Point mutations in a nanobody against a Leptospira KTSC domain protein

The target was a KTSC domain protein from Leptospira.

Target sequence: MLIKTEFSAVDRTLERHFVTSPLIKAIGYDTETRTLEIEFHTDEILTYREISFDVYVTFMAAPSKAEFWQLYIK

Starting nanobody, numbered sequentially rather than by an antibody scheme: QVQLQESGGGLVQAGGSLRLSCAASGSTSSINFMGWYRQAPGKEREFVAGISSGGITLYADSVKGRFTISRDNDTVYLQMNSLKPEDTAVYYCAALTIRLRGGLEMTYYWGQGTQVTVSS

Modelled complex:
């Protein structure tokens, strides 16, 4: 049985992982398209292109996701 | 799969300096980020500094300008200058690995800690 997960240059549906943050609910990253998705507790989703894997890794390691987002991504 | 060994802790007078080292061994090619946390008695463990495999550095506000993180291969260093009594804590090395297995899987590895004591 083939389980289909679609990722395309136009389709930005990513698996997002829950994080601990008062602002950010979940973060997802697509290594093929270098696309970062940030889901907020308001259910808004922001998409950022041209995000290196190293920036994503550092984001996930950051002690404050909200602060990292404001300083290095926004 | 990853083992971390800290060294370089000790007793120092306020205003002094120490250099911590953390050597990683095992499956080190998968390490994406390495850094330092600290825990003082009766307090929660807190982030101190970290460096990504690509060289992006992060610092807690309380140590900016005094501490410098650096990396040489699978060893990270924390140069601690202008030490204060409030820097007294057990310092833990941490490593973050991220693997692509149908999705991105994150794992943190921890050292056993090294004591830093700053006397006034």
């Amino acid at each position: 049985m083939l389980i289909k997960t679609e990722f395309s240059a136009v389709d930005r549906t990513l698996e997002r992982h829950f994080v601990t943050s008062p602002l950010i609910k979940a973060i997802g990253y697509d290594t093929e398209t270098r696309t970062l998705e940030i889901e907020f507790h308001t259910d808004e989703i922001l998409t950022y292109r041209e995000i290196s894997f190293d920036v994503y890794v550092t984001f996930m390691a950051a002690p404050s996701k909200a602060e990292f987002w404001q300083l290095y991504i926004k | 799969q990853v083992q971390l060994q800290e060294s370089g802790g000790g007793l120092v007078q306020a205003g002094g300096s120490l250099r911590l080292s953390c050597a990683a061994s095992g499956s080190t090619s998968s390490i994406n980020f390495m850094g330092w946390y600290r825990q003082a008695p009766g307090k929660e463990r807190e982030f101190v500094a970290g460096i990504s495999s690509g060289g992006i550095t992060l610092y807690a506000d309380s140590v900016k300008g005094r501490f410098t993180i650096s990396r040489d291969n699978d060893t990270v260093y924390l140069q601690m200058n202008s030490l204060k009594p409030e820097d007294t804590a057990v310092y833990y090395c941490a490593a973050l690995t991220i693997r692509l297995r149908g999705g991105l899987e994150m794992t943190y590895y921890w050292g056993q800690g090294t004591q830093v004591t700053v006397s006034s």

All structures were predicted, and the effect of each mutation was computed by comparing modelled interfaces, not measured.

The first mutant carried Ser53Asp in CDR2, where the serine only grazed the target's Asp54. It scored below the starting design. The nanobody adopted a different pose, in which the aspartate had no persistent partner. Placing a negative charge near an acidic target residue may have discouraged the original arrangement.

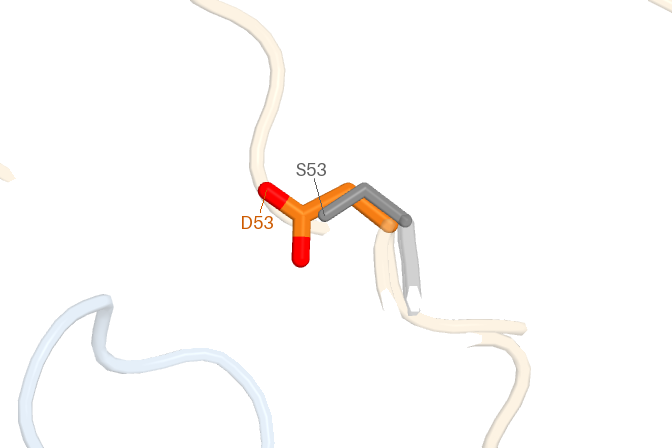
Ser53Asp, with the earlier binder overlaid on the new pose, the old side chain gray and the new one orange; target residues are blue in the close-ups, but none lies near enough to appear here. These views use one predicted model apiece and draw its polar contacts as dashes; a bond that most other predictions lack is treated as absent in the text.

Ser52Phe replaced a CDR2 serine that hydrogen-bonded to the target's Asp54. The calculation disfavored this mutant. The binding pose changed, and the phenylalanine lay against the target's Val57, Met60 and Ala61. These nonpolar contacts apparently did not make up for losing the hydroxyl and the pose it supported.

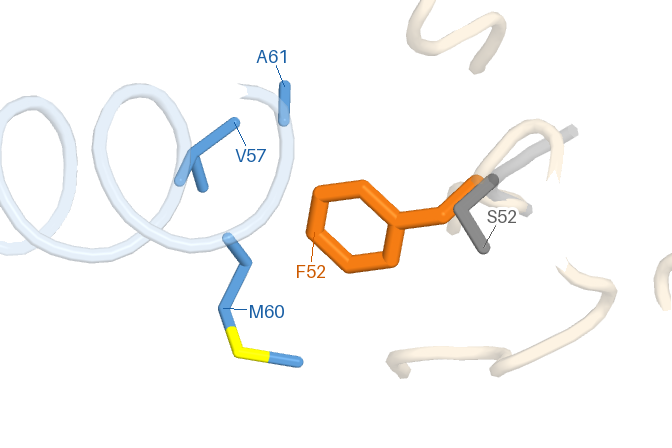
Ser52Phe with target Val57, Met60 and Ala61, the earlier binder overlaid on the new pose.

Ile56, also in CDR2, rested on the target's Asp54, Val55 and Thr58, and was mutated to methionine (Ile56Met). Predicted affinity fell sharply. The nanobody docked differently, with the methionine against the target's His17 and Met60. Since both residues are nonpolar, the compact, branched shape of isoleucine probably mattered at the original site.

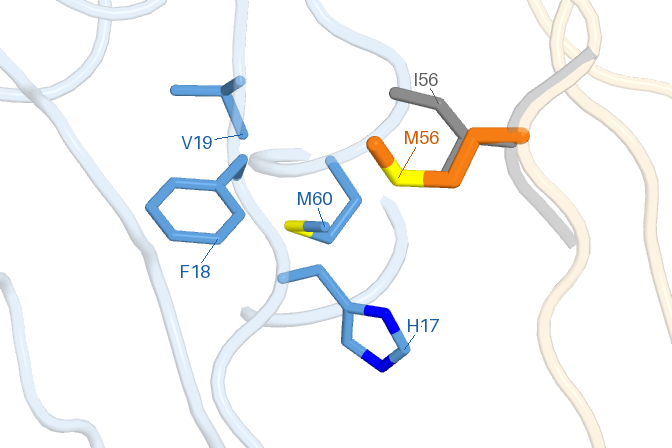
Ile56Met with target His17, Phe18, Val19 and Met60, the earlier binder overlaid on the new pose.

Leu58Asn altered a CDR2 leucine that sat against the target's Thr58, Ala62 and Phe68. The mutant was far inferior by the score, and its position on the target could not be predicted reliably. Asparagine is close to leucine in size, but its polar amide was likely a poor match for this mostly hydrophobic patch.

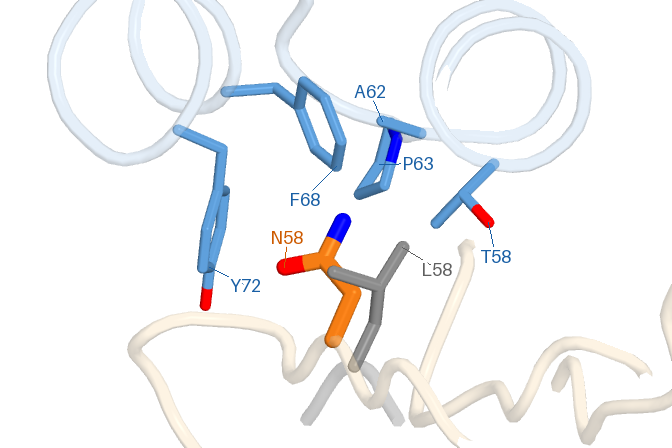
Leu58Asn with target Thr58, Ala62, Pro63, Phe68 and Tyr72.

In CDR3, Leu96Tyr changed a residue that made only marginal contact with the target's Val57 and Ala61. This was computed to be highly unfavorable, and no dependable pose emerged. Light contact need not mean spare room, and the larger, rigid ring may have crowded the target or the nanobody's own loops.

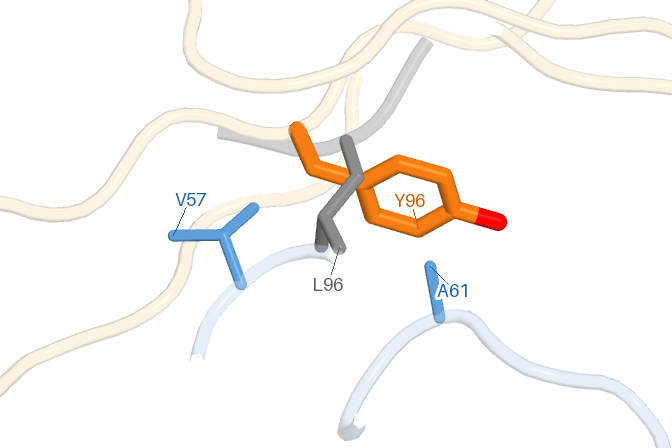
Leu96Tyr with target Val57 and Ala61.

Ile56Asn put an amide in place of the CDR2 isoleucine lying on the target's Asp54, Val55 and Thr58. It scored far below the starting design. In an altered pose, the asparagine hydrogen-bonded to the backbone of the target's Phe18 and touched Met60. As with methionine, the original contacts were abandoned, which suggested that this site depended on the close nonpolar fit of isoleucine.

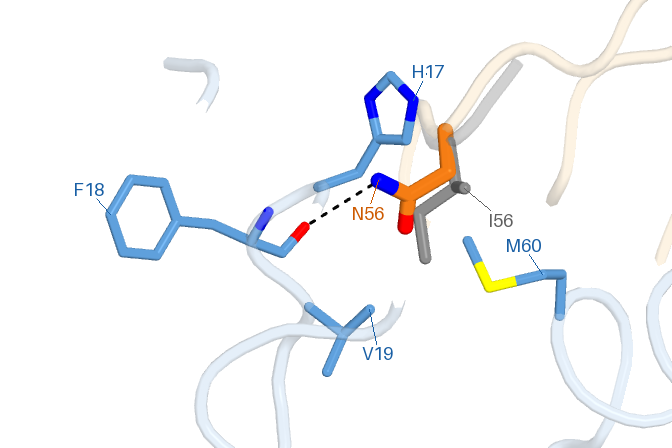
Ile56Asn with target His17, Phe18, Val19 and Met60, the earlier binder overlaid on the new pose.

The CDR1 mutation Asn32Phe enlarged a residue that leaned on the target's Val57. The mutant was inferior by the score. The phenylalanine kept that contact and also reached the target's Phe53, so the contacts did not explain the decline.

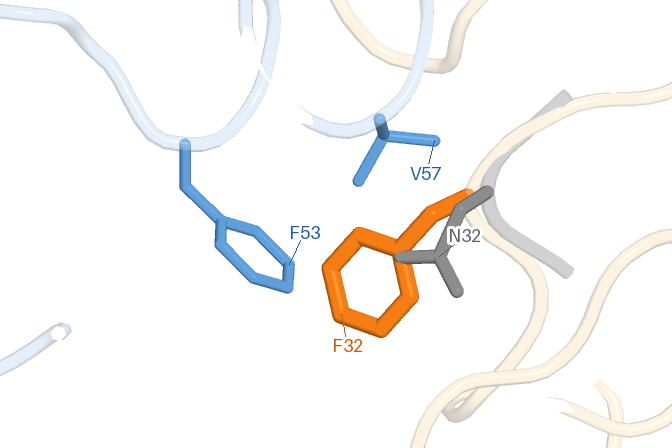
Asn32Phe with target Phe53 and Val57.

Tyr108Arg introduced a positive charge in CDR3, where the tyrosine brushed the target's Met60 and Ala61. The calculation strongly disfavored it. The arginine formed a salt bridge with the target's Asp54, but in a different pose. That charge pair may have drawn the nanobody away from a better overall fit, or the tyrosine may have been needed to support the loop.

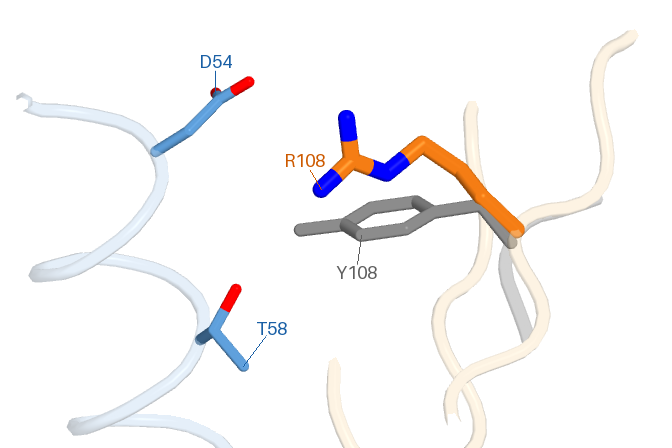
Tyr108Arg with target Asp54 and Thr58, the earlier binder overlaid on the new pose.

Phe33 in CDR1 covered the target's Thr58 and Ala61, and Phe33Ser reduced it to a small polar residue. Predicted affinity fell steeply, and the placement of the nanobody became uncertain. Those small target side chains probably left room for a broad ring, and serine could not fill it.

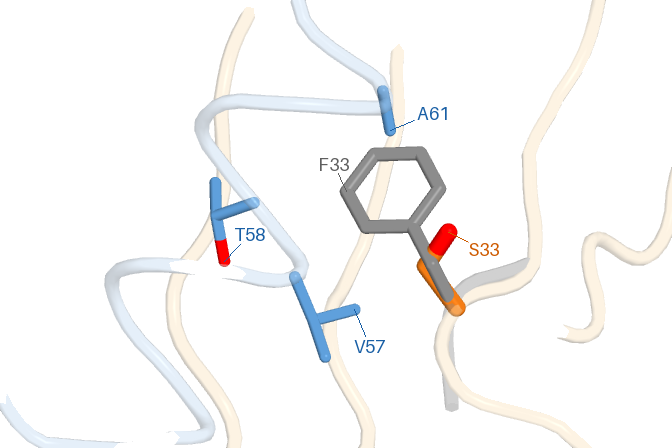
Phe33Ser laid onto the earlier design's pose, with target Val57, Thr58 and Ala61.

Ser52His exchanged the CDR2 hydroxyl that bonded to the target's Asp54 for an imidazole ring. This mutant scored far below the starting design, which was still the best design so far. The nanobody was repositioned, and the histidine hydrogen-bonded to the target's Tyr56 while contacting Tyr56, Val57 and Met60. Both a polar and a nonpolar ring had now changed the pose, suggesting that position 52 needed a small hydrogen-bond donor.

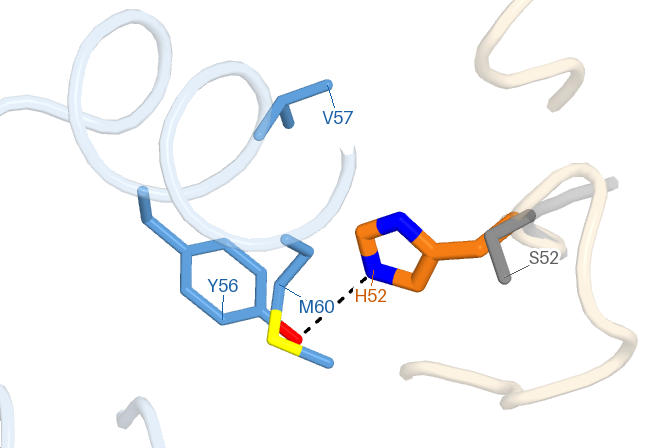
Ser52His with target Tyr56, Val57 and Met60, the earlier binder overlaid on the new pose.

Gly54Arg added a side chain to a CDR2 glycine whose backbone hydrogen-bonded to the target's Asp54. The mutant was superior by the score and became the best design so far. The backbone bond remained, and the arginine lay against that aspartate. The nanobody's Ser53 gained a backbone hydrogen bond to the same residue, while Ile98 reached the target's Met60 and Leu100 its Tyr29; the nanobody's Leu104 lost contact with the target's Tyr56. A long, positive side chain plausibly suited this acidic spot, although no salt bridge was seen. Subsequent mutants carried the arginine unless it was itself replaced.

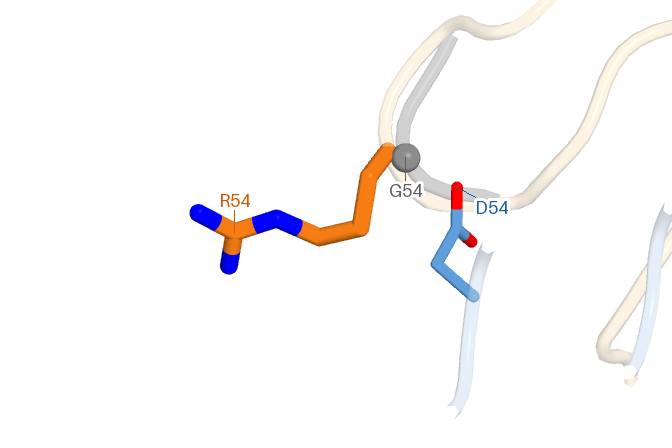
Gly54Arg with target Asp54.

Ile56Asn was then tested in the Gly54Arg background, where the isoleucine still contacted the target's Asp54, Val55 and Thr58. It was computed to be highly unfavorable, and this time no reliable pose was found. The neighboring arginine evidently could not compensate for losing the branched nonpolar side chain.

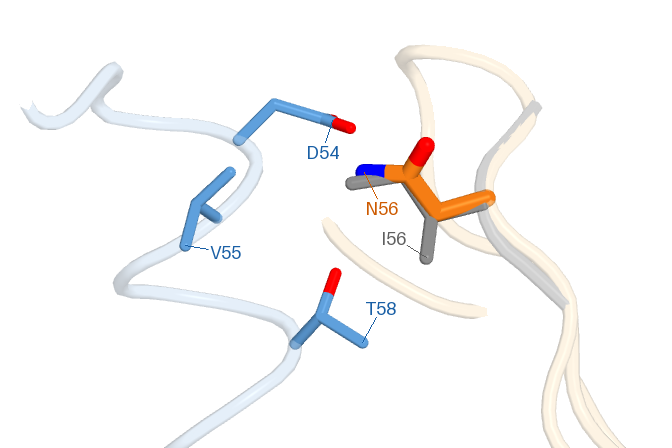
Ile56Asn laid onto the earlier design's pose, with target Asp54, Val55 and Thr58.

Arg54Thr shortened the CDR2 residue that lay against the target's Asp54 and bonded to it through the backbone. The mutant scored far below the best design so far and could not be placed with confidence. Loss of charge alone seemed an insufficient reason, because glycine had supported the pose. Threonine branches close to the backbone, unlike glycine or arginine, and may have distorted the loop.

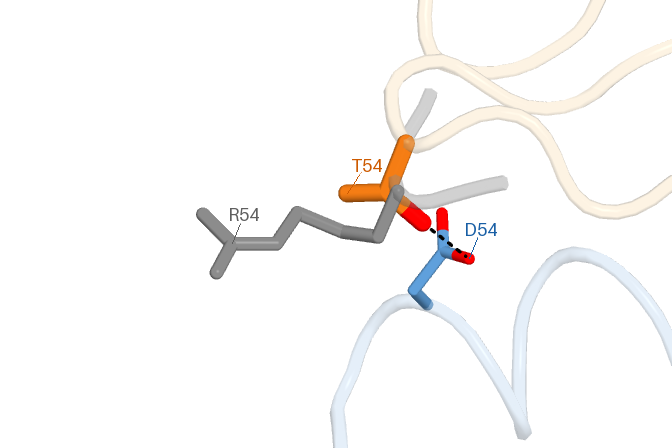
Arg54Thr with target Asp54.

Asn32Trp placed an indole ring at the CDR1 position touching the target's Val57. Predicted affinity fell by a wide margin, and the modelled complex was unreliable. The ring may have been too bulky, or the loop may have depended on the polar amide it replaced.

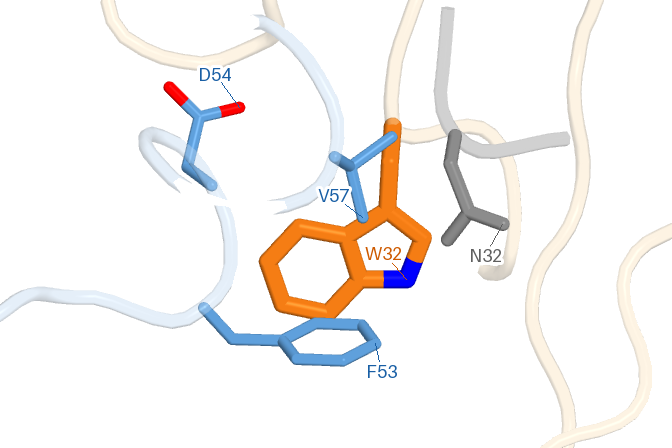
Asn32Trp with target Phe53, Asp54 and Val57.

Asn32Leu substituted a nonpolar residue of similar size at the same contact with the target's Val57. It was far inferior by the score and gave no well-defined pose. Bulk alone therefore could not account for the results at this position. Phenylalanine, tryptophan and leucine all lacked the asparagine amide, which perhaps helped shape CDR1, though the contacts did not establish this.

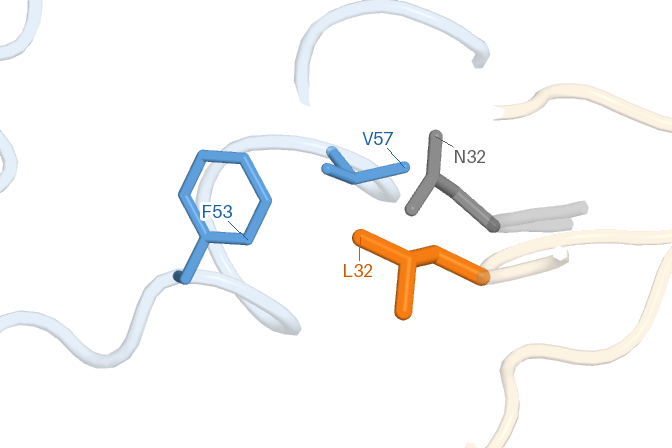
Asn32Leu with target Phe53 and Val57.

Leu104Ser trimmed a CDR3 leucine that rested on the target's His17 and formed a backbone hydrogen bond to it. The calculation strongly disfavored the mutant. Both interactions persisted with serine, and the nanobody's Leu100 even gained contact with the target's Phe53. The pattern of contacts thus gave no explanation, although a smaller side chain would be expected to bury less surface.

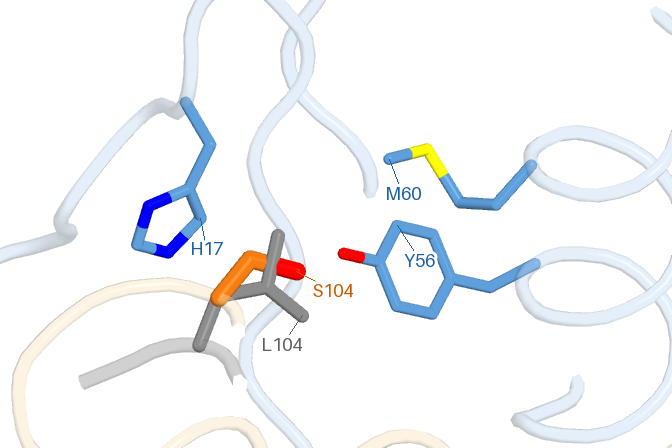
Leu104Ser with target His17, Tyr56 and Met60.

Ile98Val removed a methylene group from a CDR3 residue that contacted the target's Phe53, Val57 and Met60. It scored below the best design so far. The valine kept Phe53 and Val57 but no longer reached Met60. The nanobody's Ile56, Leu96 and Leu100 also lost contact with the target's Asp54, Ala61 and Tyr29, respectively, while its Leu104 picked up the target's Tyr29 and Tyr56. The extra length of isoleucine probably helped seat the loop on this hydrophobic surface.

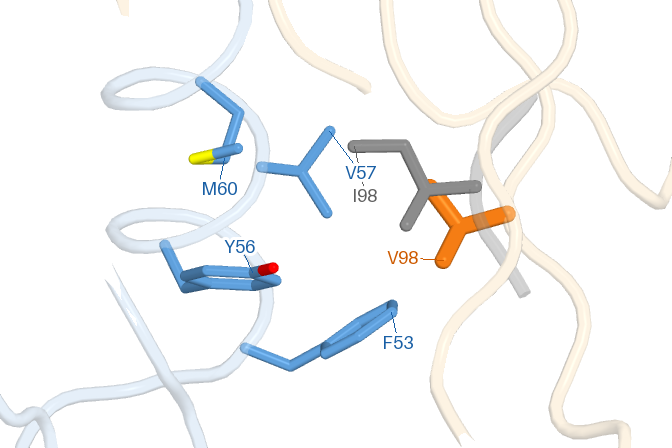
Ile98Val with target Phe53, Tyr56, Val57 and Met60.

Leu58Ile moved the branch point of the CDR2 side chain lying on the target's Thr58, Ala62 and Phe68. Predicted affinity was essentially unchanged, and leucine was retained. The isoleucine touched the same target residues. Taken with the asparagine mutant, this suggested that the patch required hydrophobic character more than an exact shape.

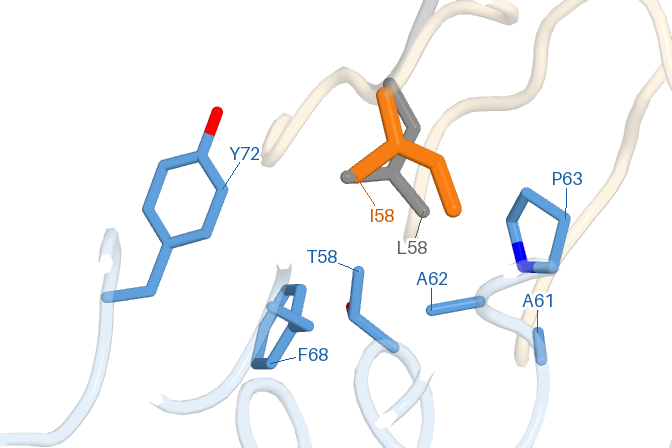
Leu58Ile with target Thr58, Ala61, Ala62, Pro63, Phe68 and Tyr72.

Leu104Phe put an aromatic ring at the CDR3 position that contacted the target's His17 and hydrogen-bonded to it through the backbone. The mutant was favored by the calculation and became the best design so far. The phenylalanine stayed against His17, but the hydrogen bond disappeared, as did the backbone bond from the nanobody's Ser53 to the target's Asp54. The nanobody's Ile98 traded the target's Phe53 for Tyr56, and its Leu100 gained Phe53. Serine had kept the bond to His17 and produced the same Leu100 contact, yet scored poorly, so the gain more likely came from the larger nonpolar side chain.

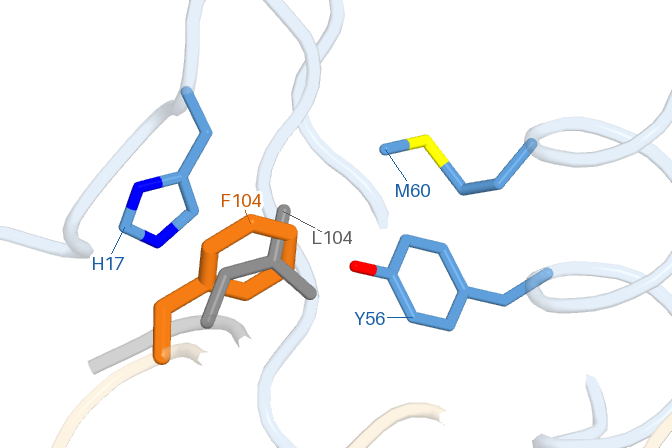
Leu104Phe with target His17, Tyr56 and Met60.

The best design overall combined Gly54Arg and Leu104Phe. It scored far above the starting nanobody, and its interface was predicted with confidence.

Final sequence: QVQLQESGGGLVQAGGSLRLSCAASGSTSSINFMGWYRQAPGKEREFVAGISSRGITLYADSVKGRFTISRDNDTVYLQMNSLKPEDTAVYYCAALTIRLRGGFEMTYYWGQGTQVTVSS

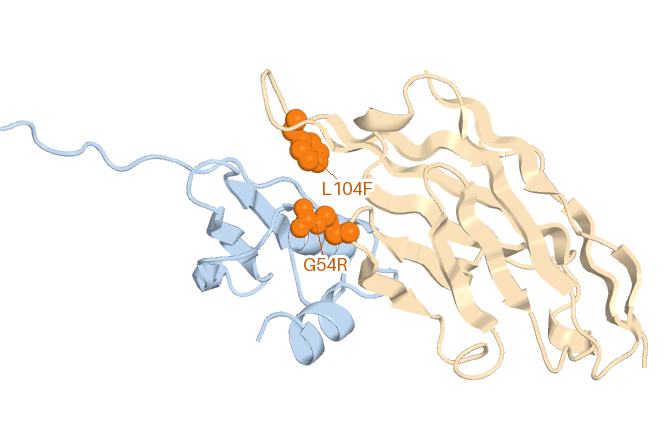
The final complex, with the target pale blue, the nanobody pale orange and the side chains that differ from the start as orange spheres.

Taken together, the predictions favored a binder that covered the target's helical surface from Phe53 to Ala61 with well-fitted nonpolar side chains and met its Asp54 with hydrogen-bond donors. In the final nanobody, Ser52, Ser53 and the backbone of Arg54 supplied those bonds. The favored residues were a small donor at position 52, an uncharged serine at 53 and a long, basic side chain at 54.

The nonpolar contacts favored particular sizes and shapes: Phe33 over the target's Thr58 and Ala61, Ile56 by its Val55 and Thr58, and leucine or isoleucine at position 58 by its Ala62 and Phe68. In CDR3, the predictions preferred Ile98 across the target's Tyr56, Val57 and Met60, and a large aromatic residue at position 104 against its His17. The nanobody's Phe47, Leu100 and Met106 also made contact, and its Asp61 lay near the like-charged Glu67 of the target, but none of these was varied.

The calculations argued against rings at nanobody position 52, aspartate at 53, threonine at 54, methionine at 56, tyrosine at 96 and arginine at 108. They also disfavored hydrophobic replacements for Asn32, and smaller or polar residues at positions 33, 56, 58, 98 and 104. Every mutant that adopted a different pose scored lower, even with a new hydrogen bond or salt bridge, so the predictions favored refining the existing fit.